The target was a DUF4911 domain-containing protein from Saganbacteria, or possibly one domain of it: MKNSIDYYIKVPAKDIHFWCPFFEAFEGMLVLRTPNPPEGEIGILHISVSPDFKEQFEGEVKKHGLEFTNI

The starting binder was an antibody Fv: VH: QVQLVESGPALVKPTQTLTLTCSFSGFSLSDSEIGISWIRQPPGKALEWLALITSFDGKSYSSSLKTRLTISKDTSKSQVVLTMTNMDPVDTATYYCARLIINFETRSFYLDLWGRGTLVTVSS VL: QPVLTQPPSASGTPGQRVTISCSGSSSYIEYSPISWYQQVPGTAPKLLIYGNSNRASGVPDRFSGSKSATSASLAISGLQSEDEADYYCAAFDGSGSRETVFGGGTKLTVL

Predicted structure:
């Protein structure tokens, strides 16, 4: 996806089965990349977001108390 | 009152395209915690999931029927539409729409409210 | 692809306890919360249990759900004649197709 914005979101590893399909339901506005669980109990979701969807996406992340991170 | 109602033709000829409308009230698809699914049930047989659309216009389809299905929504009319191409007598079934709940407390997805269903017969 | 297997039938007498099983591959059942639906003949399905063990609003506490690593169960205690229905388990396949997968259904007869 050209001009996409990359986000990294921390989720508990046990909840990946829920958050992956939740974000994948936005197909066309974002792309979920392969998750990398770099630190045991914590999973990292790599999500590339269309600029037009940026504000709505960030709102969803905040609404659910999820935390952005850097790799 | 939360309600879903299916509408569409009772009889469709083989090869025709079926169009079904789910009209709902008492909730809005502008809420990120809601979706609409379509499910069918051939007479005397098990439930078969067909498609899902969410408030973000996210869509998913049954893997076996994916090439025949299209789902869309009109949030302003509180409607979801399913089309299914190239109908065949084996597609005779009761078609239901149902509300999908995304429950963030239990980390689960489930169908909490169903329409009454509409019988579609595919026959020449 | 994921398959949820239920016995095709079950039976019990009024007042007894009946269980209905729902099994699948261990990786699938272990991670996917199960929901249960009741379908009285001639009617639409109705949600009974979500998230493995949570009763839907208005569902009597004699209905209960549980899950282990390899299977889920719906239990009905104090069986009543109106419990005669078809019962379906379901799971949402979040790891692949984003589909709801239904079991084949269990016809419960109250003797």
């Amino acid at each position: 996806m050209k001009n996409s914005i990359d986000y990294y979101i921390k989720v508990p590893a046990k909840d990946i089965h829920f958050w992956c399909p939740f974000f994948e339901a936005f197909e066309g506005m974002l792309v979920l990349r392969t998750p990398n669980p770099p630190e045991g109990e914590i999973g990292i979701l790599h999500i590339s977001v269309s600029p037009d969807f940026k504000e709505q996406f960030e709102g969803e992340v905040k609404k659910h108390g999820l935390e952005f991170t850097n790799i | 009152q939360v309600q879903l109602v299916e509408s569409g033709p009772a009889l469709v000829k083989p090869t025709q395209t079926l169009t079904l409308t789910c009209s709902f009230s008492g909730f809005s698809l502008s809420d990120s915690e809601i979706g609409i699914s379509w499910i069918r049930q051939p007479p005397g047989k098990a439930l078969e999931w067909l498609a899902l659309i969410t408030s973000f216009d996210g869509k998913s389809y049954s893997s076996s029927l994916k090439t025949r299905l299209t789902i869309s929504k009109d949030t302003s009319k509180s409607q979801v539409v399913l089309t299914m191409t190239n109908m065949d007598p084996v597609d005779t079934a009761t078609y239901y729409c149902a509300r999908l709940i995304i429950n963030f407390e239990t980390r689960s997805f489930y169908l909490d409210l169903w329409g009454r269903g509409t019988l579609v017969t595919v026959s020449s | 692809q994921p398959v949820l297997t239920q016995p095709p039938s079950a039976s019990g007498t009024p007042g007894q306890r009946v269980t209905i099983s729902c099994s699948g591959s261990s990786s699938y059942i272990e991670y996917s919360p199960i929901s249960w639906y009741q379908q009285v003949p001639g009617t639409a399905p109705k949600l009974l249990i979500y998230g493995n063990s949570n009763r839907a609003s208005g569902v009597p506490d004699r209905f209960s759900g549980s899950k282990s690593a390899t299977s889920a169960s719906l239990a009905i205690s104090g069986l009543q004649s109106e419990d005669e229905a078809d019962y379906y388990c379901a799971a949402f396949d979040g790891s692949g197709s984003r589909e709801t997968v239904f079991g084949g259904g269990t016809k419960l007869t109250v003797l």

The site was a mostly helical patch of hydrophobic residues, including Phe18, Trp19, Pro21, Phe22, Ala25 and Phe26, interspersed with histidines and acidic groups. Binder residues carry H: or L: for the heavy or light chain, target residues have no prefix, and numbering is sequential along each chain.

All structures and effects on binding were computed, not measured. Each mutant was made from, and compared with, the best design so far, called the template.

## Mutant 1: H:Phe109

The first change was H:phenylalanine 109 to tyrosine, in CDR-H3, where the ring lay against Phe18 and Pro21. Computed against the template, it was positive for binding and was kept. Tyrosine preserved the packing and added hydrogen bonds to the backbone of Phe18 and Phe22, while L:Pro33 gained contact with His17. The hydroxyl probably anchored a ring that already fitted.

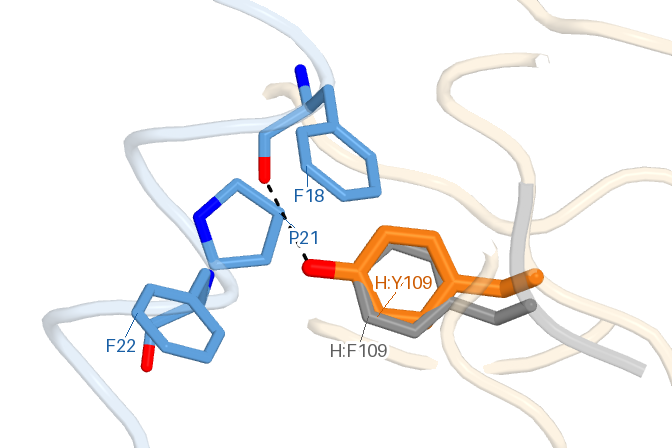
H:phenylalanine 109 (gray) to tyrosine (orange), with the target's Phe18, Pro21 and Phe22 in blue. Only one of the repeated predictions is pictured each time, with dashes for its possible hydrogen bonds; the text counts only contacts that most of the models share.

## Mutant 2: H:Ser108 and the light chain

This mutant combined H:serine 108 to glutamate, L:tyrosine 31 to phenylalanine, L:phenylalanine 92 to valine and L:arginine 98 to lysine. H:Ser108 had grazed Phe18, the L:Tyr31 backbone had bonded to His17, L:Phe92 had rested on Pro21, and L:Arg98 had engaged Pro21, Glu24 and Glu27. The prediction was that the set greatly weakened binding. No reliable pose emerged, and no single change could be blamed.

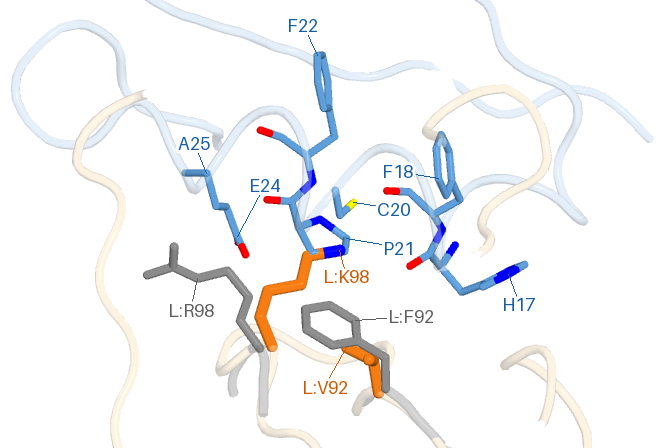
L:arginine 98 to lysine and L:phenylalanine 92 to valine, overlaid on the template's pose near Pro21 and Glu24.

## Mutant 3: H:Gly58

The change was H:glycine 58 to leucine, in CDR-H2, where glycine shared a backbone-to-backbone hydrogen bond with Ala25. Predicted affinity fell sharply. Leucine touched Ala25, but the bond disappeared and L:Arg98 lost its hold on Glu24. The added bulk likely held the two backbones apart.

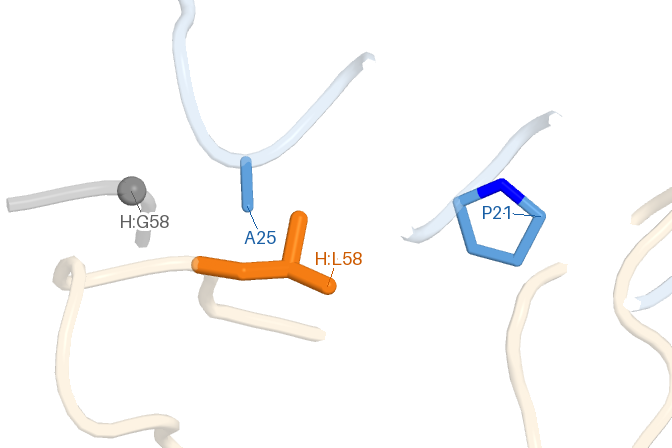
H:glycine 58 to leucine, beside Pro21 and Ala25.

## Mutant 4: four loops

Here H:serine 32 to valine joined H:glycine 58 to serine, H:isoleucine 102 to leucine and L:phenylalanine 92 to tryptophan. H:Ser32 had touched Phe22 and bonded to Glu60, while the others had met Ala25, Phe18 and Pro21, respectively. In this mutant, modelled binding was weaker than in the template. H:Val32 lay against Phe22 and Phe26 and the others kept their partners, but the hydrogen bonds to Glu60 and Ala25 vanished, as did the L:Arg98 contacts with Glu24. Those losses may have outweighed the new packing.

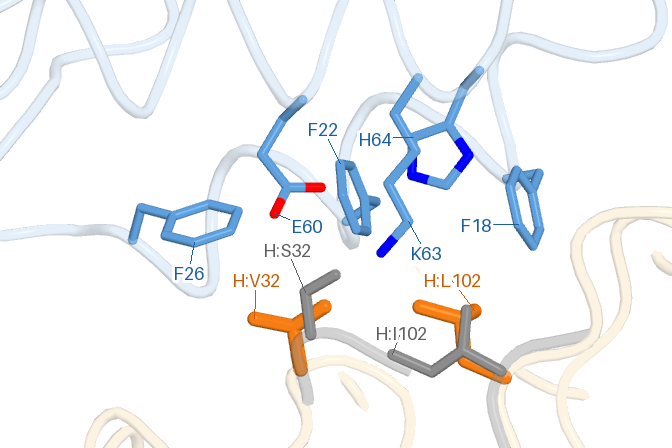
H:serine 32 to valine and H:isoleucine 102 to leucine, with Phe18, Phe22, Phe26 and Glu60.

## Mutant 5: H:Ile102

Changing H:isoleucine 102 to aspartate replaced a CDR-H3 side chain that leaned on Phe18. Modelled with the target, the mutant seemed a much weaker binder. It could not be placed with confidence, plausibly because burying a carboxylate against an aromatic surface is costly.

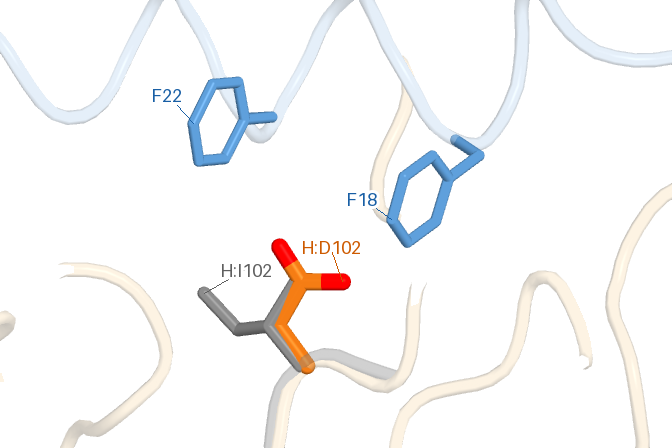
H:isoleucine 102 to aspartate, overlaid on the template's pose beside Phe18 and Phe22.

## Mutant 6: H:Glu33

Next came H:glutamate 33 to leucine, at a CDR-H1 position that only brushed Lys63. The computed effect on binding was negative. Leucine scarcely reached Phe22, and such marginal contacts did not explain the result.

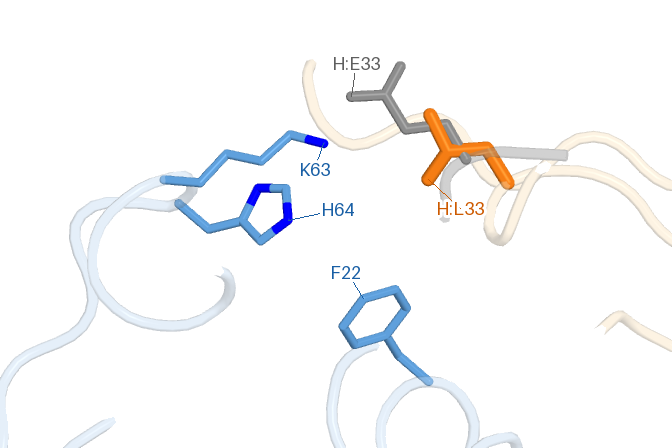
H:glutamate 33 to leucine, with Phe22, Lys63 and His64.

## Mutant 7: H:Phe56

In CDR-H2, H:phenylalanine 56 to threonine replaced a ring that sat against Phe26. The prediction was that this strengthened binding, and the mutant became the template. Threonine still touched Phe26 and added a hydrogen bond to the Ala25 backbone, although L:Arg98 lost its bond to the Glu24 backbone. A small hydroxyl-bearing side chain apparently suited a spot with accessible target backbone.

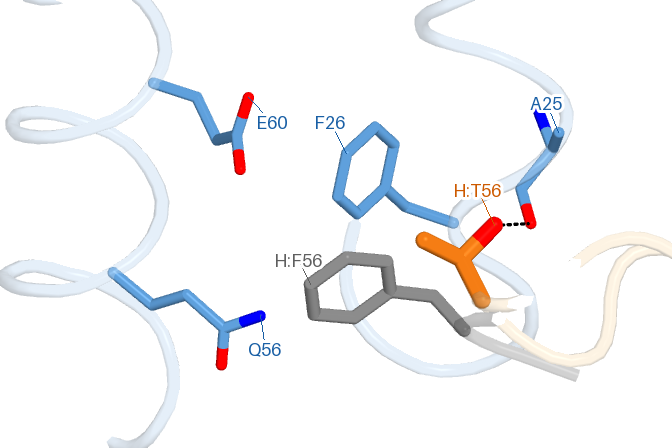
H:phenylalanine 56 to threonine, near Ala25 and Phe26.

## Mutant 8: H:Tyr109

The change H:tyrosine 109 to phenylalanine restored the starting residue. Tyrosine had covered Phe18 and Pro21 and bonded to the backbone of Phe18 and Phe22. Predicted affinity dropped steeply. The ring's packing survived, but both hydrogen bonds went, along with a contact between H:Thr54 and Ala25. This again pointed to the hydroxyl.

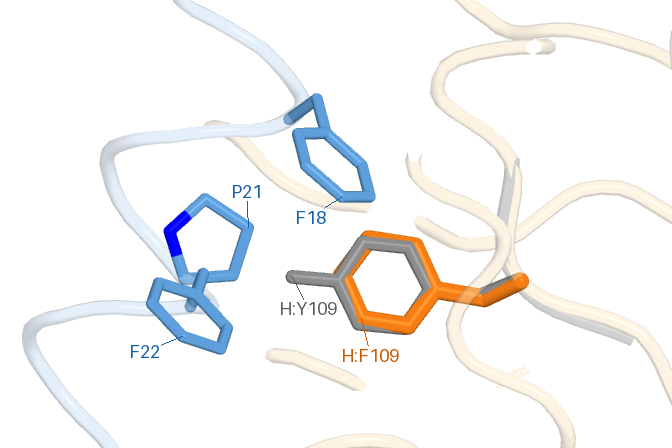
H:tyrosine 109 to phenylalanine, with Phe18, Pro21 and Phe22.

## Mutant 9: CDR-H1, CDR-H3 and CDR-L1

The changes were H:serine 32 to glutamine, H:asparagine 103 to aspartate, H:arginine 107 to lysine and L:tyrosine 31 to asparagine. H:Ser32 had bonded to Glu60, H:Asn103 had skimmed Phe18, and H:Arg107 had touched Phe18 and formed a salt bridge with Asp15. Both H:Arg107 and L:Tyr31 had bonded to His17 through their backbones.

In this mutant, modelled binding was stronger than in the template, and all four changes were carried forward. H:Lys107 lay along Asp15, Phe18 and now Trp19, H:Asp103 remained peripheral, and both His17 bonds persisted. The salt bridge, the Glu60 bond and an H:Ile102 contact with Phe22 were lost. Reaching Trp19 may have helped, but no change was tested alone.

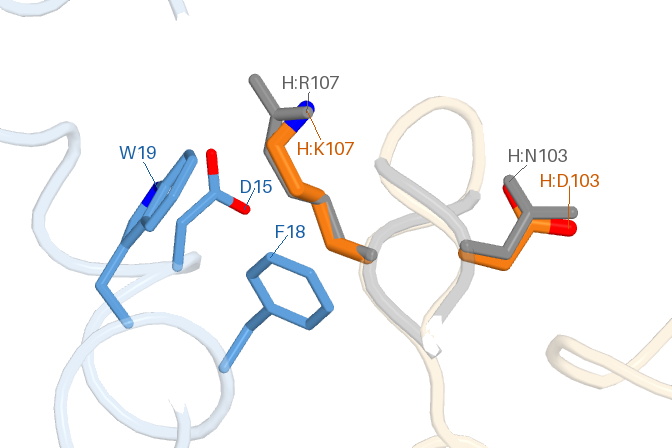
H:arginine 107 to lysine and H:asparagine 103 to aspartate, with Asp15, Phe18 and Trp19.

## Mutant 10: H:Phe104

Changing H:phenylalanine 104 to isoleucine replaced a CDR-H3 ring set among Phe18, Trp19, Phe22 and His64. The modelled mutant appeared to be a weaker binder. Isoleucine kept the other partners but missed Phe22, suggesting that it was too small to span this aromatic cluster.

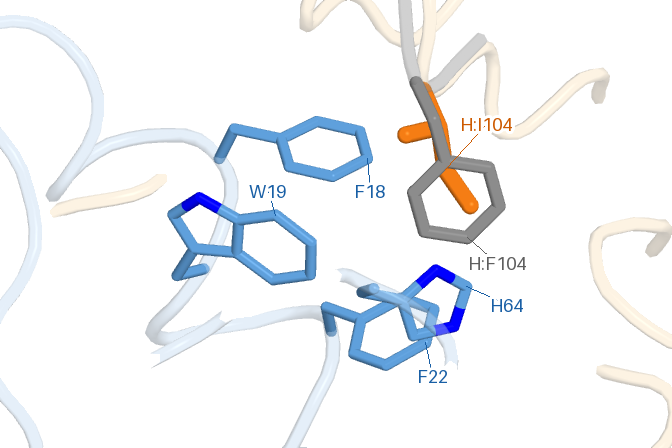
H:phenylalanine 104 to isoleucine, among Phe18, Trp19, Phe22 and His64.

## Mutant 11: L:Arg98

In CDR-L3, the change was L:arginine 98 to leucine. Arginine had rested on Pro21 and Glu24, with salt bridges to Glu24 and Glu27. Computed against the template, the change was negative for binding. Leucine retained only Pro21, both CDR-H2 hydrogen bonds to Ala25 broke, and H:Tyr109 lost contact with Pro21. The charge pairing probably helped seat the neighbouring loops.

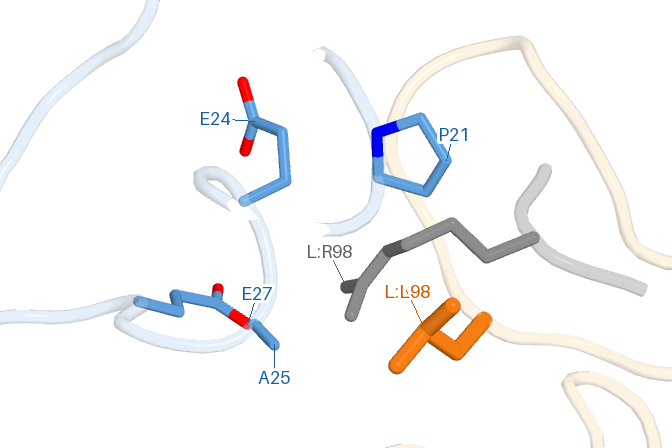
L:arginine 98 to leucine, with Pro21, Glu24, Ala25 and Glu27.

## Mutant 12: both chains

This mutant carried H:glycine 58 to asparagine, H:serine 108 to glutamate, L:proline 33 to valine and L:phenylalanine 92 to proline. In that order, the old residues had bonded to Ala25, grazed Phe18, touched His17 and rested on Pro21. The set was predicted to weaken binding severely. The model gave no trustworthy pose, though exchanging glycine and proline residues could have reshaped several loops.

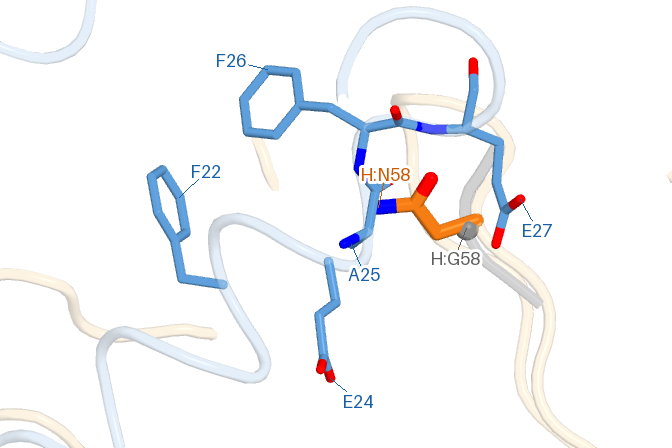
H:glycine 58 to asparagine, overlaid on the template's pose near Glu24, Ala25 and Phe26.

## Mutant 13: H:Tyr109

The change H:tyrosine 109 to glutamine put a flexible amide where the phenol had engaged Phe18, Pro21 and Phe22. Predicted affinity fell a long way. Glutamine touched only Phe18 and made neither hydrogen bond to the target backbone. Polarity alone seemed insufficient without a rigid ring to pack and to aim the donor.

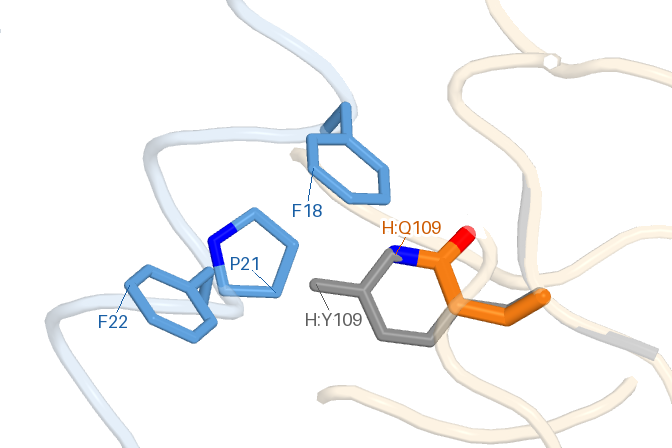
H:tyrosine 109 to glutamine, beside Phe18, Pro21 and Phe22.

## Mutant 14: L:Asn31

In CDR-L1, L:asparagine 31 to arginine altered a residue whose backbone bonded to His17. Modelled binding was about as strong as in the template, which was retained. The bond persisted, as it had with tyrosine and asparagine, so the side chain probably mattered little.

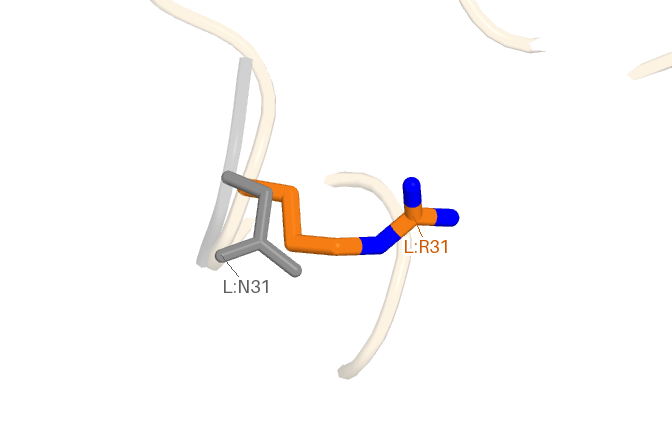
L:asparagine 31 to arginine, with no target residue near enough to draw.

## Mutant 15: CDR-H2 and CDR-H3

Here H:threonine 56 to valine accompanied H:lysine 107 to proline, H:serine 108 to arginine and H:tyrosine 109 to glutamine. H:Thr56, H:Lys107 and H:Tyr109 had all combined packing with hydrogen bonds, across the stretch from Asp15 to Phe26, while H:Ser108 had hardly met Phe18. Once modelled, the mutant seemed a far weaker binder, with no dependable pose. H:Gln109 had already been costly alone. In addition, valine has no hydroxyl and proline no backbone NH to donate a hydrogen bond.

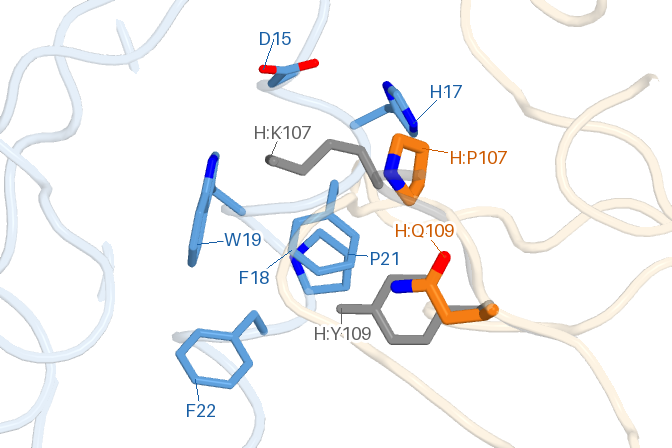
H:lysine 107 to proline and H:tyrosine 109 to glutamine, overlaid on the template's pose near Asp15, His17, Phe18 and Pro21.

## Mutant 16: H:Gly58

The change H:glycine 58 to methionine added a flexible side chain where the backbone bonded to Ala25. The computed effect on binding was strongly negative. Like leucine, methionine touched Ala25 but lost the hydrogen bond, so flexibility apparently did not relieve the crowding.

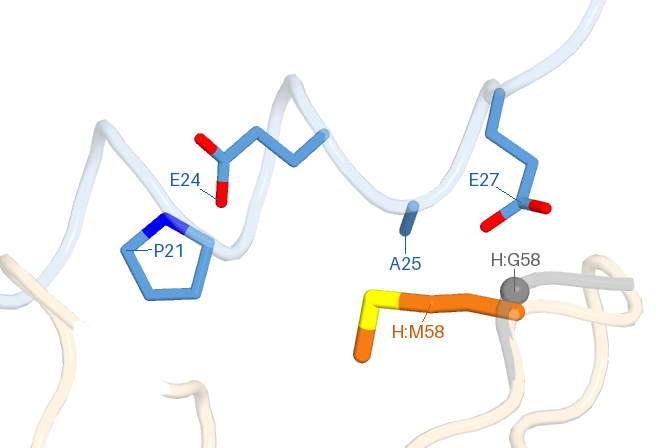
H:glycine 58 to methionine, with Pro21, Glu24, Ala25 and Glu27.

## Mutant 17: H:Thr56 and CDR-H3

The changes were H:threonine 56 to alanine, H:phenylalanine 104 to glycine, H:lysine 107 to arginine and H:tyrosine 109 to tryptophan. H:Phe104 had spanned the aromatic cluster, and hydrogen bonds had joined H:Thr56 to Ala25, H:Lys107 to His17, and H:Tyr109 to Phe18 and Phe22. The prediction was that the set greatly weakened binding. H:Arg107 regained the Asp15 salt bridge and H:Trp109 covered Phe18 and Pro21, but all those hydrogen bonds were gone and H:Gly104 merely brushed Phe18. Several losses probably added up.

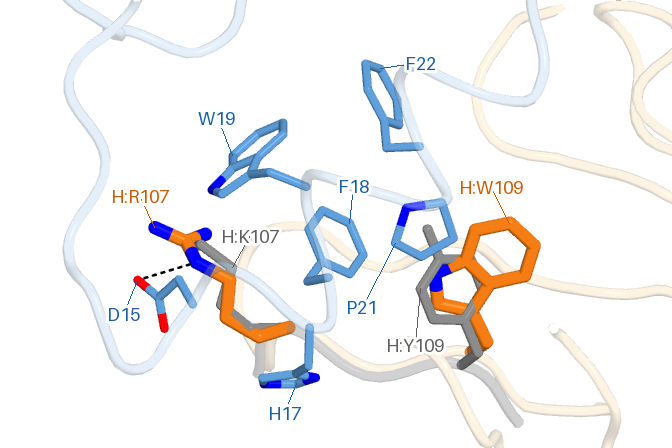
H:lysine 107 to arginine and H:tyrosine 109 to tryptophan, with Asp15, Phe18, Trp19 and Pro21.

## What the predictions favored

The best design overall was mutant 9: VH: QVQLVESGPALVKPTQTLTLTCSFSGFSLSDQEIGISWIRQPPGKALEWLALITSTDGKSYSSSLKTRLTISKDTSKSQVVLTMTNMDPVDTATYYCARLIIDFETKSYYLDLWGRGTLVTVSS VL: QPVLTQPPSASGTPGQRVTISCSGSSSYIENSPISWYQQVPGTAPKLLIYGNSNRASGVPDRFSGSKSATSASLAISGLQSEDEADYYCAAFDGSGSRETVFGGGTKLTVL

It carried H:Tyr109 and H:Thr56, plus the jointly introduced H:Gln32, H:Asp103, H:Lys107 and L:Asn31. It was predicted to bind far better than the starting design, with a confidently modelled interface.

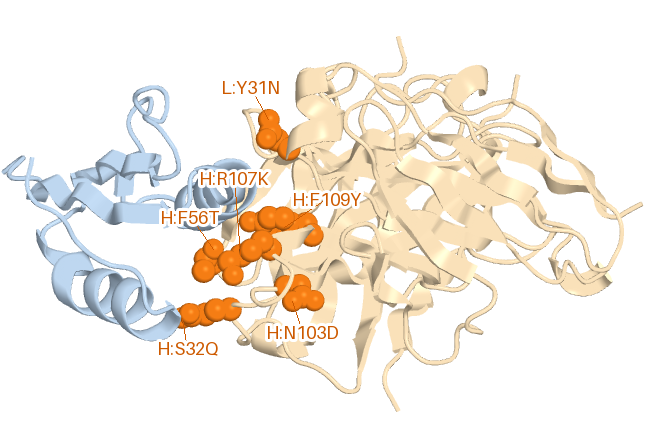
The final complex, with the target in pale blue, the binder in pale orange and side chains that differ from the start as orange spheres.

The predictions favored a binder that covered the hydrophobic patch while hydrogen bonding to the target's backbone. In CDR-H3, that meant both the ring and the hydroxyl of H:Tyr109, a broad aromatic side chain at H:Phe104, and a nonpolar one at H:Ile102. H:Lys107 added packing on Asp15, Phe18 and Trp19, though its own contribution was never isolated. Near Ala25, the preference was for small, hydroxyl-bearing H:Thr56 and no side chain at H:Gly58. On the light chain, positively charged L:Arg98 paired with Glu24 and Glu27, while L:Phe92 and L:Pro33, changed only in combinations, covered Pro21 and His17. The side chain at L:Asn31 tolerated variation.

The predictions argued against bulk at H:Gly58, a negative charge at H:Ile102, a smaller residue at H:Phe104, leucine at L:Arg98 or H:Glu33, and every tested replacement of H:Tyr109.